# Tuning a minibinder against molluscan cereblon

The target is cereblon isoform X2 from a mollusc, and the sequence used here may cover just one domain of the protein.

Target sequence: MDEGVIKEYACVIASHLICRQCGHEVAHTDDLVHIPSSLALRQRNDTIQSKDKTIVQLFQNPEGKYFEVITFSKAEVLKADKPHKEDTWFPGFSWSIIICPTCGVHMGWFFESFDSDYHTGEKKSFYGLILSHLVHQEYADSLIIAPKSYVS

Starting binder, a helical minibinder of 89 residues: GFSEEEKRIMEEIASNLVELGEEYHLSPETLADLFLKAAARRIAKLYNLSEEEIEEMLEMLEEDFGKSKEKAMELIRKKQKEWKEKNGQ

Folding the sequences together gives this model.
């Protein structure tokens, strides 16, 4: 059986992004959304699970640490604390720290709008996930069963 | 008591949370709340609990809040001290 054919078949079937450290399924590529920010230092296109033109945005926090962020409408994470407005990367949105609910690793931020929609009363929200903390499901499946960092 | 696997899980979660707490200046109380939620969820998955059972278990932990939280805060403070000693204290 051709390994190249197996990888293509697995890519078509597997659409999950998992926690790099523990393998928890954090997000699904069907939930990718495009939320551009003028505060991003750079933007680039990437292909994630055969989804072309996924926008990856680079941000820097006040301590100088860099994060490549992809945005999702849904994610399986635990919100850590109350929302904060200071130093937000998405104007008009507060942020809350989110962690992997299985191992506690920082996964990114939950963003929620300050204002409710005056028609519906609902707030806009989305998840910004740290790309380097995720692994594509088909990439993990194509390697030895678990990356070393995943089991340790 | 907890099994050796459960102890390893709890140590891993505490260590990850302390690292995050140092970056974002999170209080021991906040870290303890996060620790209890994450540890309870991961242990519940070891026992194949349903999402409804997990939610019920988390509510039971919150009802026994004072004692469990004090123990979690003691563990967090211990890990914070260890982290600082390894990173230049």
């Amino acid at each position: 059986m051709d390994e190249g054919v197996i990888k293509e078949y697995a890519c078509v079937i597997a659409s999950h992004l998992i926690c790099r450290q523990c393998g928890h399924e954090v997000a699904h590529t069907d939930d990718l959304v495009h939320i551009p920010s003028s505060l991003a230092l750079r933007q680039r296109n990437d292909t994630i699970q055969s989804k072309d033109k996924t926008i990856v945005q680079l941000f820097q926090n006040p301590e100088g640490k860099y994060f490549e962020v992809i945005t999702f409408s849904k994610a399986e994470v635990l919100k850590a604390d109350k929302p904060h407005k200071e130093d937000t990367w998405f104007p008009g949105f507060s942020w809350s720290i989110i962690i992997c609910p299985t191992c506690g690793v920082h996964m990114g931020w939950f963003f929620e709008s300050f204002d409710s929609d005056y028609h519906t009363g609902e707030k806009k929200s989305f998840y910004g996930l740290i790309l380097s903390h995720l692994v594509h499901q088909e990439y993990a499946d194509s390697l030895i069963i678990a990356p070393k960092s995943y089991v340790s | 008591g907890f099994s050796e696997e459960e102890k390893r899980i709890m140590e891993e979660i505490a260590s990850n949370l302390v690292e995050l707490g140092e970056e974002y200046h999170l209080s021991p109380e906040t870290l303890a709340d996060l620790f209890l939620k994450a540890a309870a969820r991961r242990i519940a998955k070891l026992y194949n609990l349903s999402e409804e059972e997990i939610e019920e278990m988390l509510e039971m932990l919150e009802e026994d809040f004072g004692k469990s939280k004090e123990k979690a805060m003691e563990l967090i403070r211990k890990k914070q001290k260890e982290w600082k000693e390894k990173n230049g204290q």

The site on the target centers on strands carrying W95, I97, I99, H106 and W109, with a turn from P101 to C103 that leads into G104 and V105. Around it lie Q21, a polar patch of N61, E63 and K65, and a loop from L78 to D81. The binder meets this surface with helices 1 and 2 and the loop between them.

All structures and binding outcomes here come from computational prediction, and none has been measured. Each trial mutates the running best, which at first is the starting binder.

## Polar residues of helix 1

Trial 1 is E23K. In the starting binder, E23 forms a salt bridge with the target's K65. Set against the running best, the predicted affinity of the E23K variant comes out behind, and the mutation is dropped. K23 cannot be placed with confidence, so its contacts are unknown. A plausible cause is repulsion between the new lysine and K65.

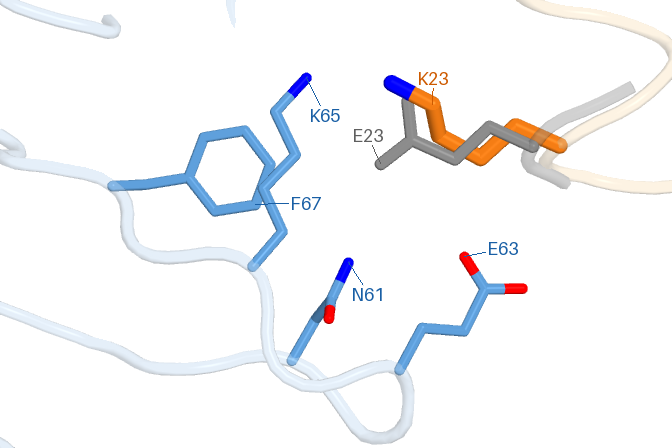
E23K beside the target's N61, E63, K65 and F67, with the old side chain in gray, the new one in orange and target residues in blue. Here and below, any dashes link polar atoms that lie close in one sampled model; only those that persist from model to model count as bonds in the text.

Trial 2 is E12R, replacing a glutamate that hydrogen-bonds to the target's Q21. Carrying E12R, the binder is predicted to bind better, and it becomes the running best. R12 only grazes the target's Q21 and C103, but the binder's N16 gains a hydrogen bond to Q21. The benefit may therefore be indirect: removing the glutamate could free Q21 to pair with N16.

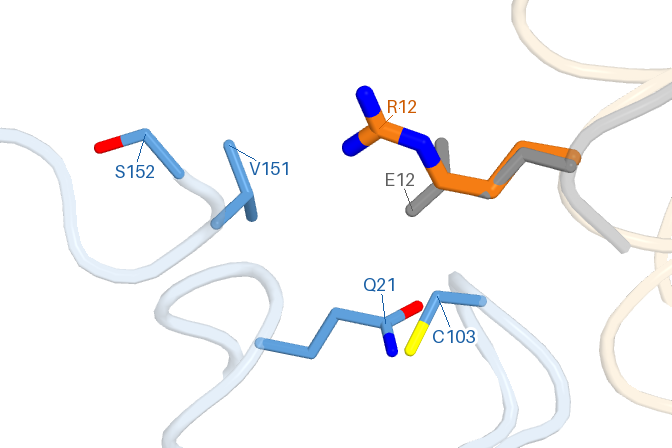
E12R with the target's Q21, C103, V151 and S152.

## Around the target's C103 and D81

Trial 3 is A38V, in helix 2, where the alanine just brushes the target's P101. The A38V variant is expected to bind far more strongly than the running best, and the mutation is carried forward. V38 rests against the target's P101, T102 and C103. Its added methyl groups probably fill a gap beside this turn, burying nonpolar surface with a side chain that has little flexibility to lose.

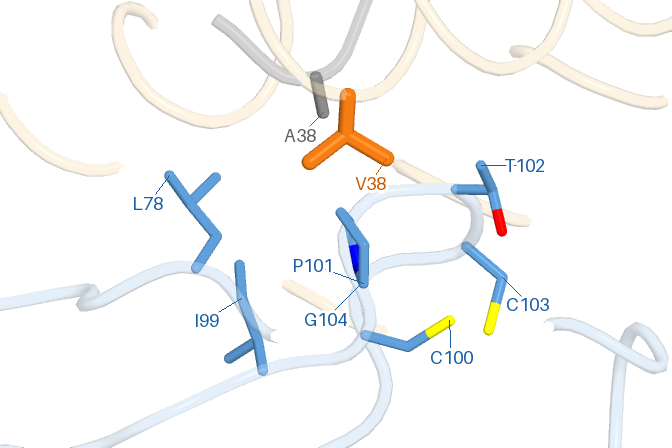
A38V with the target's L78 and the stretch from I99 to G104.

Trial 4 is N16L+L26F. The binder's N16 hydrogen-bonds to the target's Q21 and the backbone of C103, and lies against G104 and V105; L26, in the binder's loop, touches the target's D81. The predicted affinity of this variant comes out far behind the running best, so neither mutation is kept.

F26 reaches the target's A80, D81 and I97, but L16 makes only glancing contacts. The binder's R12, I13 and L17 also lose their packing, although E23 gains some on the target's K65. Leucine cannot replace the amide's hydrogen bonds, which may loosen helix 1, but the paired change leaves each mutation's share unknown.

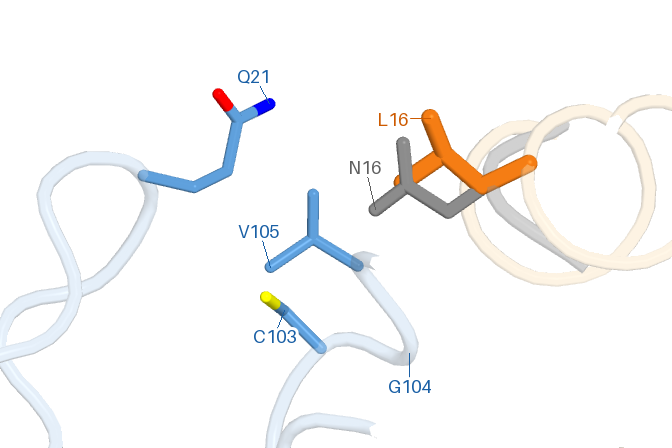
N16L with the target's Q21, C103, G104 and V105.

Trial 5, N16Q+L26W, changes the same asparagine at the target's Q21 and C103 and the same leucine at D81. With these mutations, the binder is predicted to be impaired relative to the running best, which stands.

Q16 keeps both hydrogen bonds but not the packing on the target's G104 and V105. W26 contacts the target's A80, D81 and I97 and hydrogen-bonds to D81, while the binder's R41 gains T102. Yet the binder's L20 loses the target's I97, and Y24 loses H106 and its hydrogen bond to W109. Either larger side chain might be nudging helix 1 out of place, so new local contacts can come at a cost elsewhere.

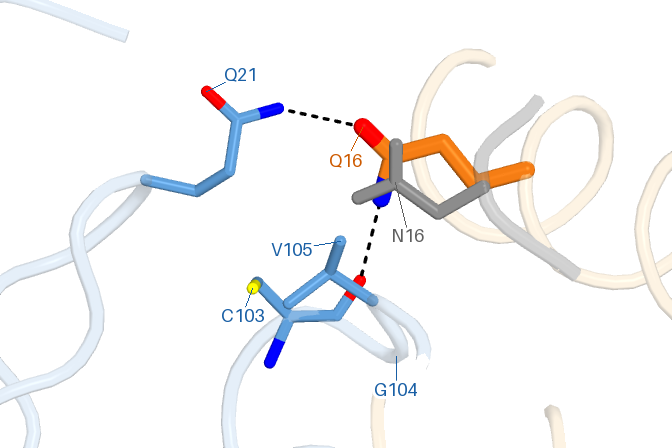
N16Q with the target's Q21, C103, G104 and V105.

## Helices 3 and 4

Trial 6 is M57A+E74S, in binder helices 3 and 4, where neither residue has a lasting contact with the target. This variant is expected to bind on par with the running best and is not adopted. The new residues also stay clear of the target, which probably explains the indifference.

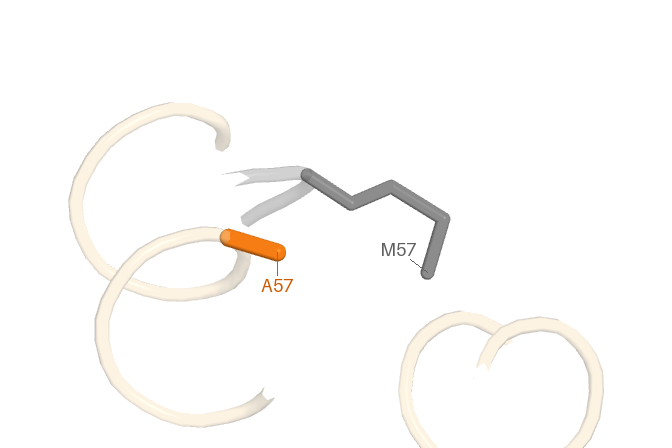
M57A, with no target residue near enough to be drawn.

## Helices 1 and 2 along the site

Trial 7 is L20I. The binder's L20 sits against the target's I97, I99 and H106. Set against the running best, the variant's predicted affinity comes out about even, and leucine stays. I20 keeps I97 and H106 but loses I99. This patch seems to accept either shape of a medium-sized aliphatic side chain.

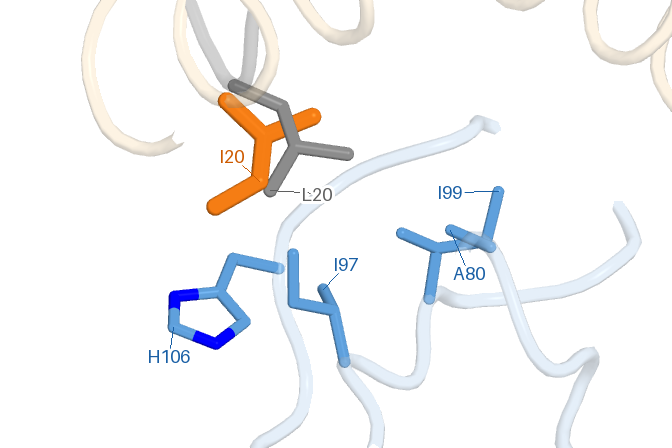
L20I with the target's A80, I97, I99 and H106.

Trial 8 is R42E, in helix 2, where the arginine leans on the target's T102. Carrying R42E, the binder is predicted to bind less well than the running best, and the mutation is discarded. E42 still touches T102, so the contacts do not explain the loss. The reversed charge may be unfavorable here, either toward the target or within the binder.

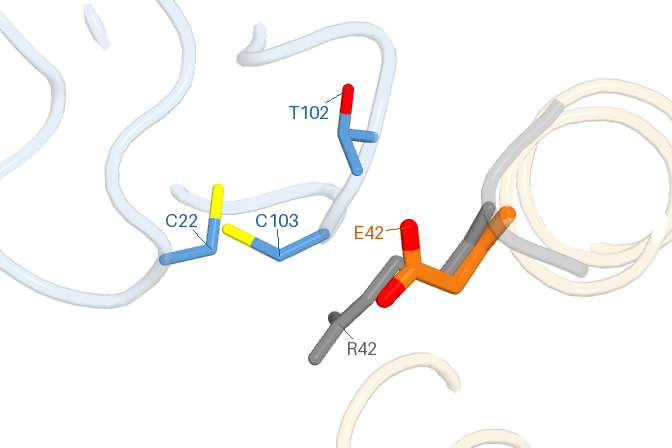
R42E with the target's C22, T102 and C103.

Trial 9 is L17F, at a leucine that lies over the target's G104. The L17F variant is predicted to bind more weakly than the running best, so it is set aside. F17 keeps G104 and adds the target's I99, and the binder's Y24 gains a hydrogen bond to the target's H106. However, the binder's N16 loses its packing on G104. Glycine lets a helix approach closely, and a rigid ring may hold that helix slightly away.

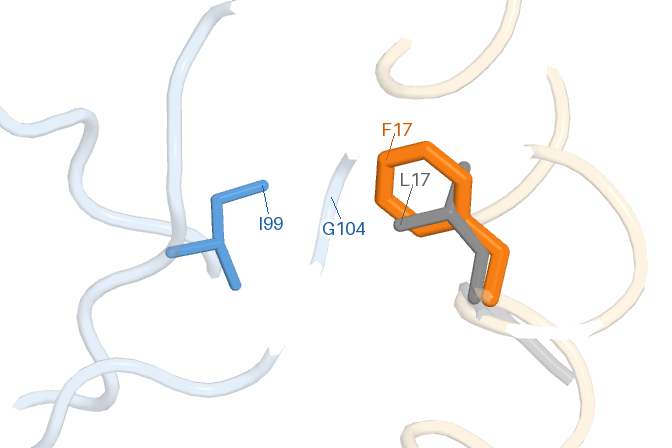
L17F with the target's I99 and G104.

Trial 10 is E23S, returning to the glutamate paired with the target's K65. The predicted affinity of the E23S variant is about level with the running best, and E23 is retained. S23 makes no persistent contact with the target. The salt bridge thus appears to be worth little, as is common for exposed ion pairs. This suggests that E23K suffered from the added positive charge more than from the missing bridge.

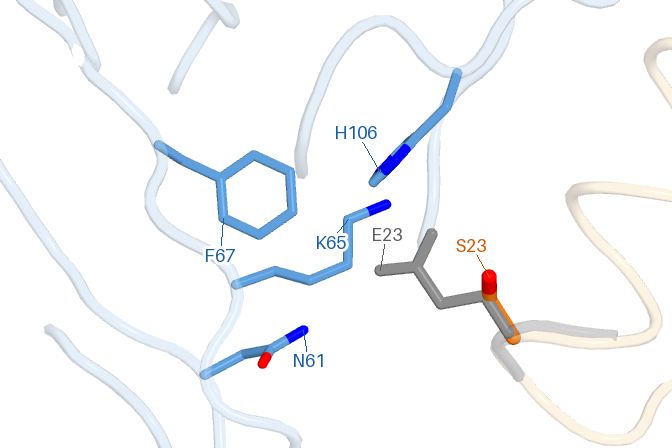
E23S with the target's N61, K65, F67 and H106.

Trial 11 is L17I+Y24I. The binder's L17 covers the target's G104, while Y24 packs against W95, I97 and H106 and hydrogen-bonds to W109. With both mutations, the binder is predicted to be greatly impaired relative to the running best, and neither is kept.

I17 scarcely reaches the target's I99 and G104, and I24 retains only I97. Isoleucine lacks tyrosine's broad ring and hydroxyl, and its early branch may also fit position 17 poorly. Both changes could contribute, and this trial cannot separate them.

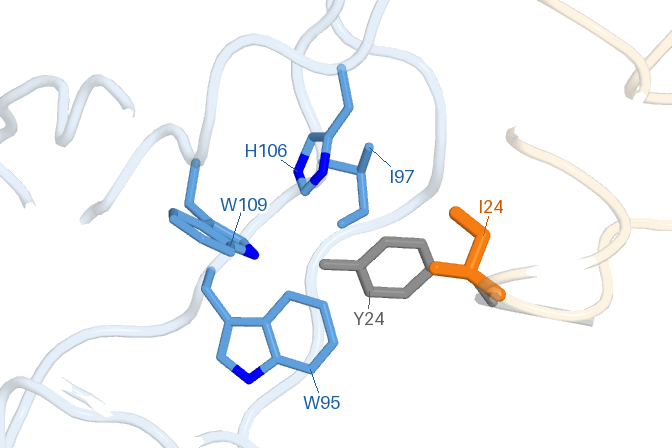
Y24I with the target's W95, I97, H106 and W109.

Trial 12 is L17W, again at the leucine over the target's G104. This variant is expected to bind far more weakly than the running best and is dropped. The prediction gives no reliable placement for W17. Crowding is a reasonable inference, since the predicted penalty grows from phenylalanine to the larger tryptophan.

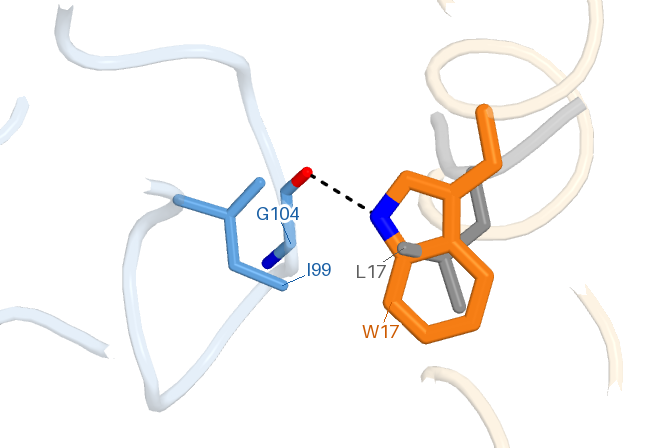
L17W with the target's I99 and G104.

Trial 13 is R42K, at the arginine touching the target's T102. Set against the running best, the predicted affinity comes out about even, and arginine stays. K42 makes the same contact. Since lysine serves and glutamate does less well, charge or side-chain length probably matters more than arginine's particular head group.

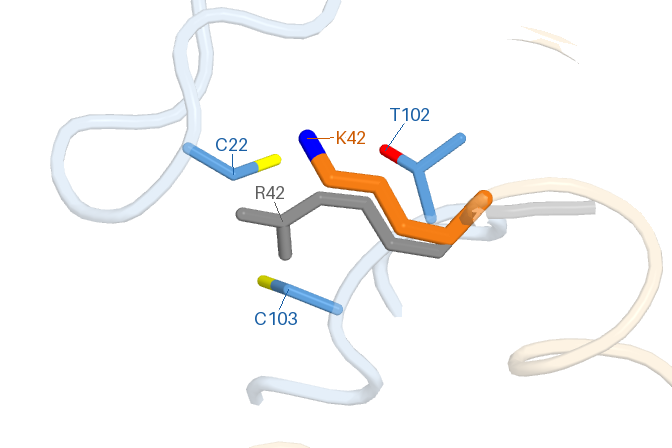
R42K with the target's C22, T102 and C103.

## The target's A80 loop and C103 turn

Trial 14 is T30R+A44G, both in helix 2. T30 lightly touches the target's A80, and A44 has no stable contact with the target. Carrying these mutations, the binder is predicted to bind better, and it becomes the running best.

R30 hydrogen-bonds to the backbone of A80, G44 remains out of contact, and the binder's L26 gains packing on the target's I97. Arginine's long reach to a backbone acceptor offers a plausible explanation, but neither mutation is tested alone, so the gain belongs to the pair.

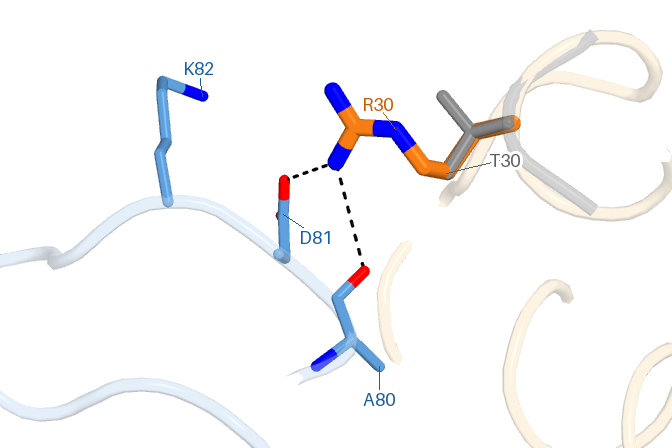
T30R with the target's A80, D81 and K82.

Trial 15 is L26R, at the loop leucine that now touches the target's D81 and I97. The L26R variant is expected to show weaker binding than the running best and is not kept. R26 forms a salt bridge with D81 but gives up I97. Elsewhere, the binder's L20 loses the target's I99, while V38 gains G104. The ion pair apparently fails to repay the lost nonpolar packing.

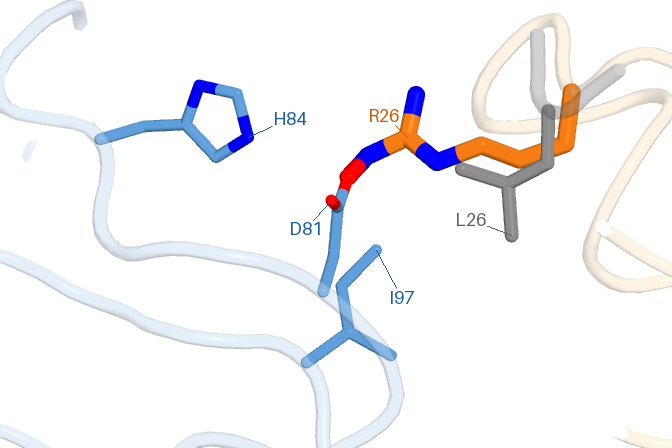
L26R with the target's D81, H84 and I97.

Trial 16 is N16V+R41W. The binder's N16 hydrogen-bonds to the target's Q21 and C103 backbone and lies against G104 and V105, while R41 rests on P101 and T102. The variant's predicted affinity comes out far behind the running best, and both mutations are dropped. Neither new residue can be positioned with confidence. Valine cannot make the amide's hydrogen bonds and tryptophan may crowd the turn, but either explanation is speculative.

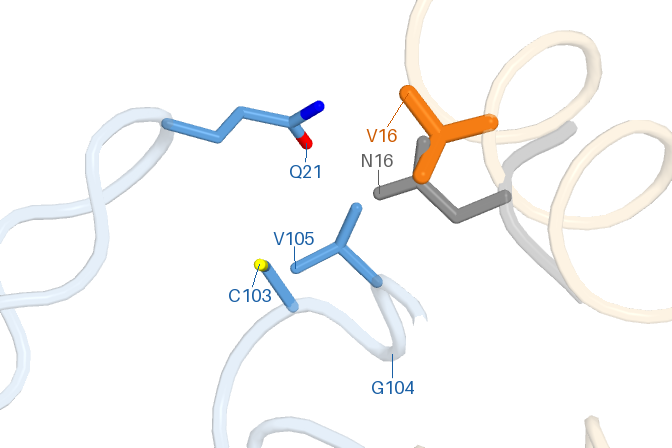
N16V, with the variant laid onto the earlier design's pose, beside the target's Q21, C103, G104 and V105.

## What this target wants from a binder

The best design overall is the one from trial 14, carrying E12R+T30R+A38V+A44G. It is predicted to bind far better than the starting binder, with a confidently modelled interface.

Final sequence: GFSEEEKRIMERIASNLVELGEEYHLSPERLADLFLKVAARRIGKLYNLSEEEIEEMLEMLEEDFGKSKEKAMELIRKKQKEWKEKNGQ

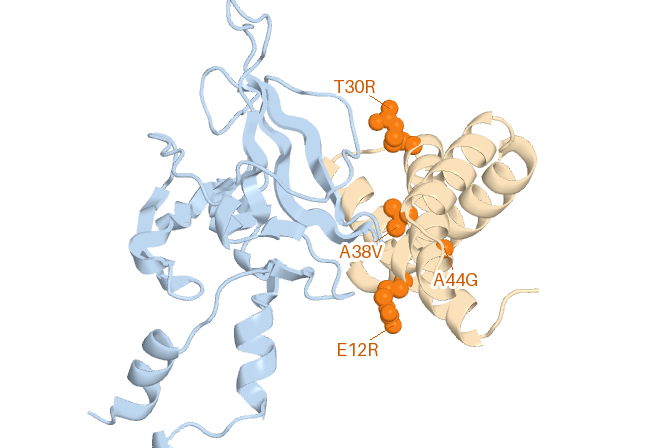
The whole final complex, with the target in pale blue, the binder in pale orange and side chains that differ from the start as orange spheres.

The predictions favor snug, moderately sized nonpolar side chains at the center: valine at binder position 38 against the target's P101–C103 turn, leucine at 17 over G104, and leucine or isoleucine at 20 on I97 and H106. Leucine also suits position 26, between the target's D81 and I97. The binder's I13 and L34 add packing on the target's C103 and A80, though neither is varied.

The predictions also favor keeping the binder's N16, whose amide links the target's Q21 and C103 backbone, and Y24, whose ring and hydroxyl engage the patch from W95 to W109. Both are changed only alongside other mutations, so that evidence is less direct, as it is for R41 on the turn. At the rim, the favored residues are arginine at 12, arginine at 30 (tested only with G44), arginine or lysine at 42, and glutamate or serine at 23.

The predictions disfavor aromatic bulk at binder position 17, lysine at 23 facing the target's K65, and glutamate at 42. They also argue against trading the nonpolar packing at 26 for a salt bridge, or enlarging a side chain when its new contacts cost its neighbors theirs.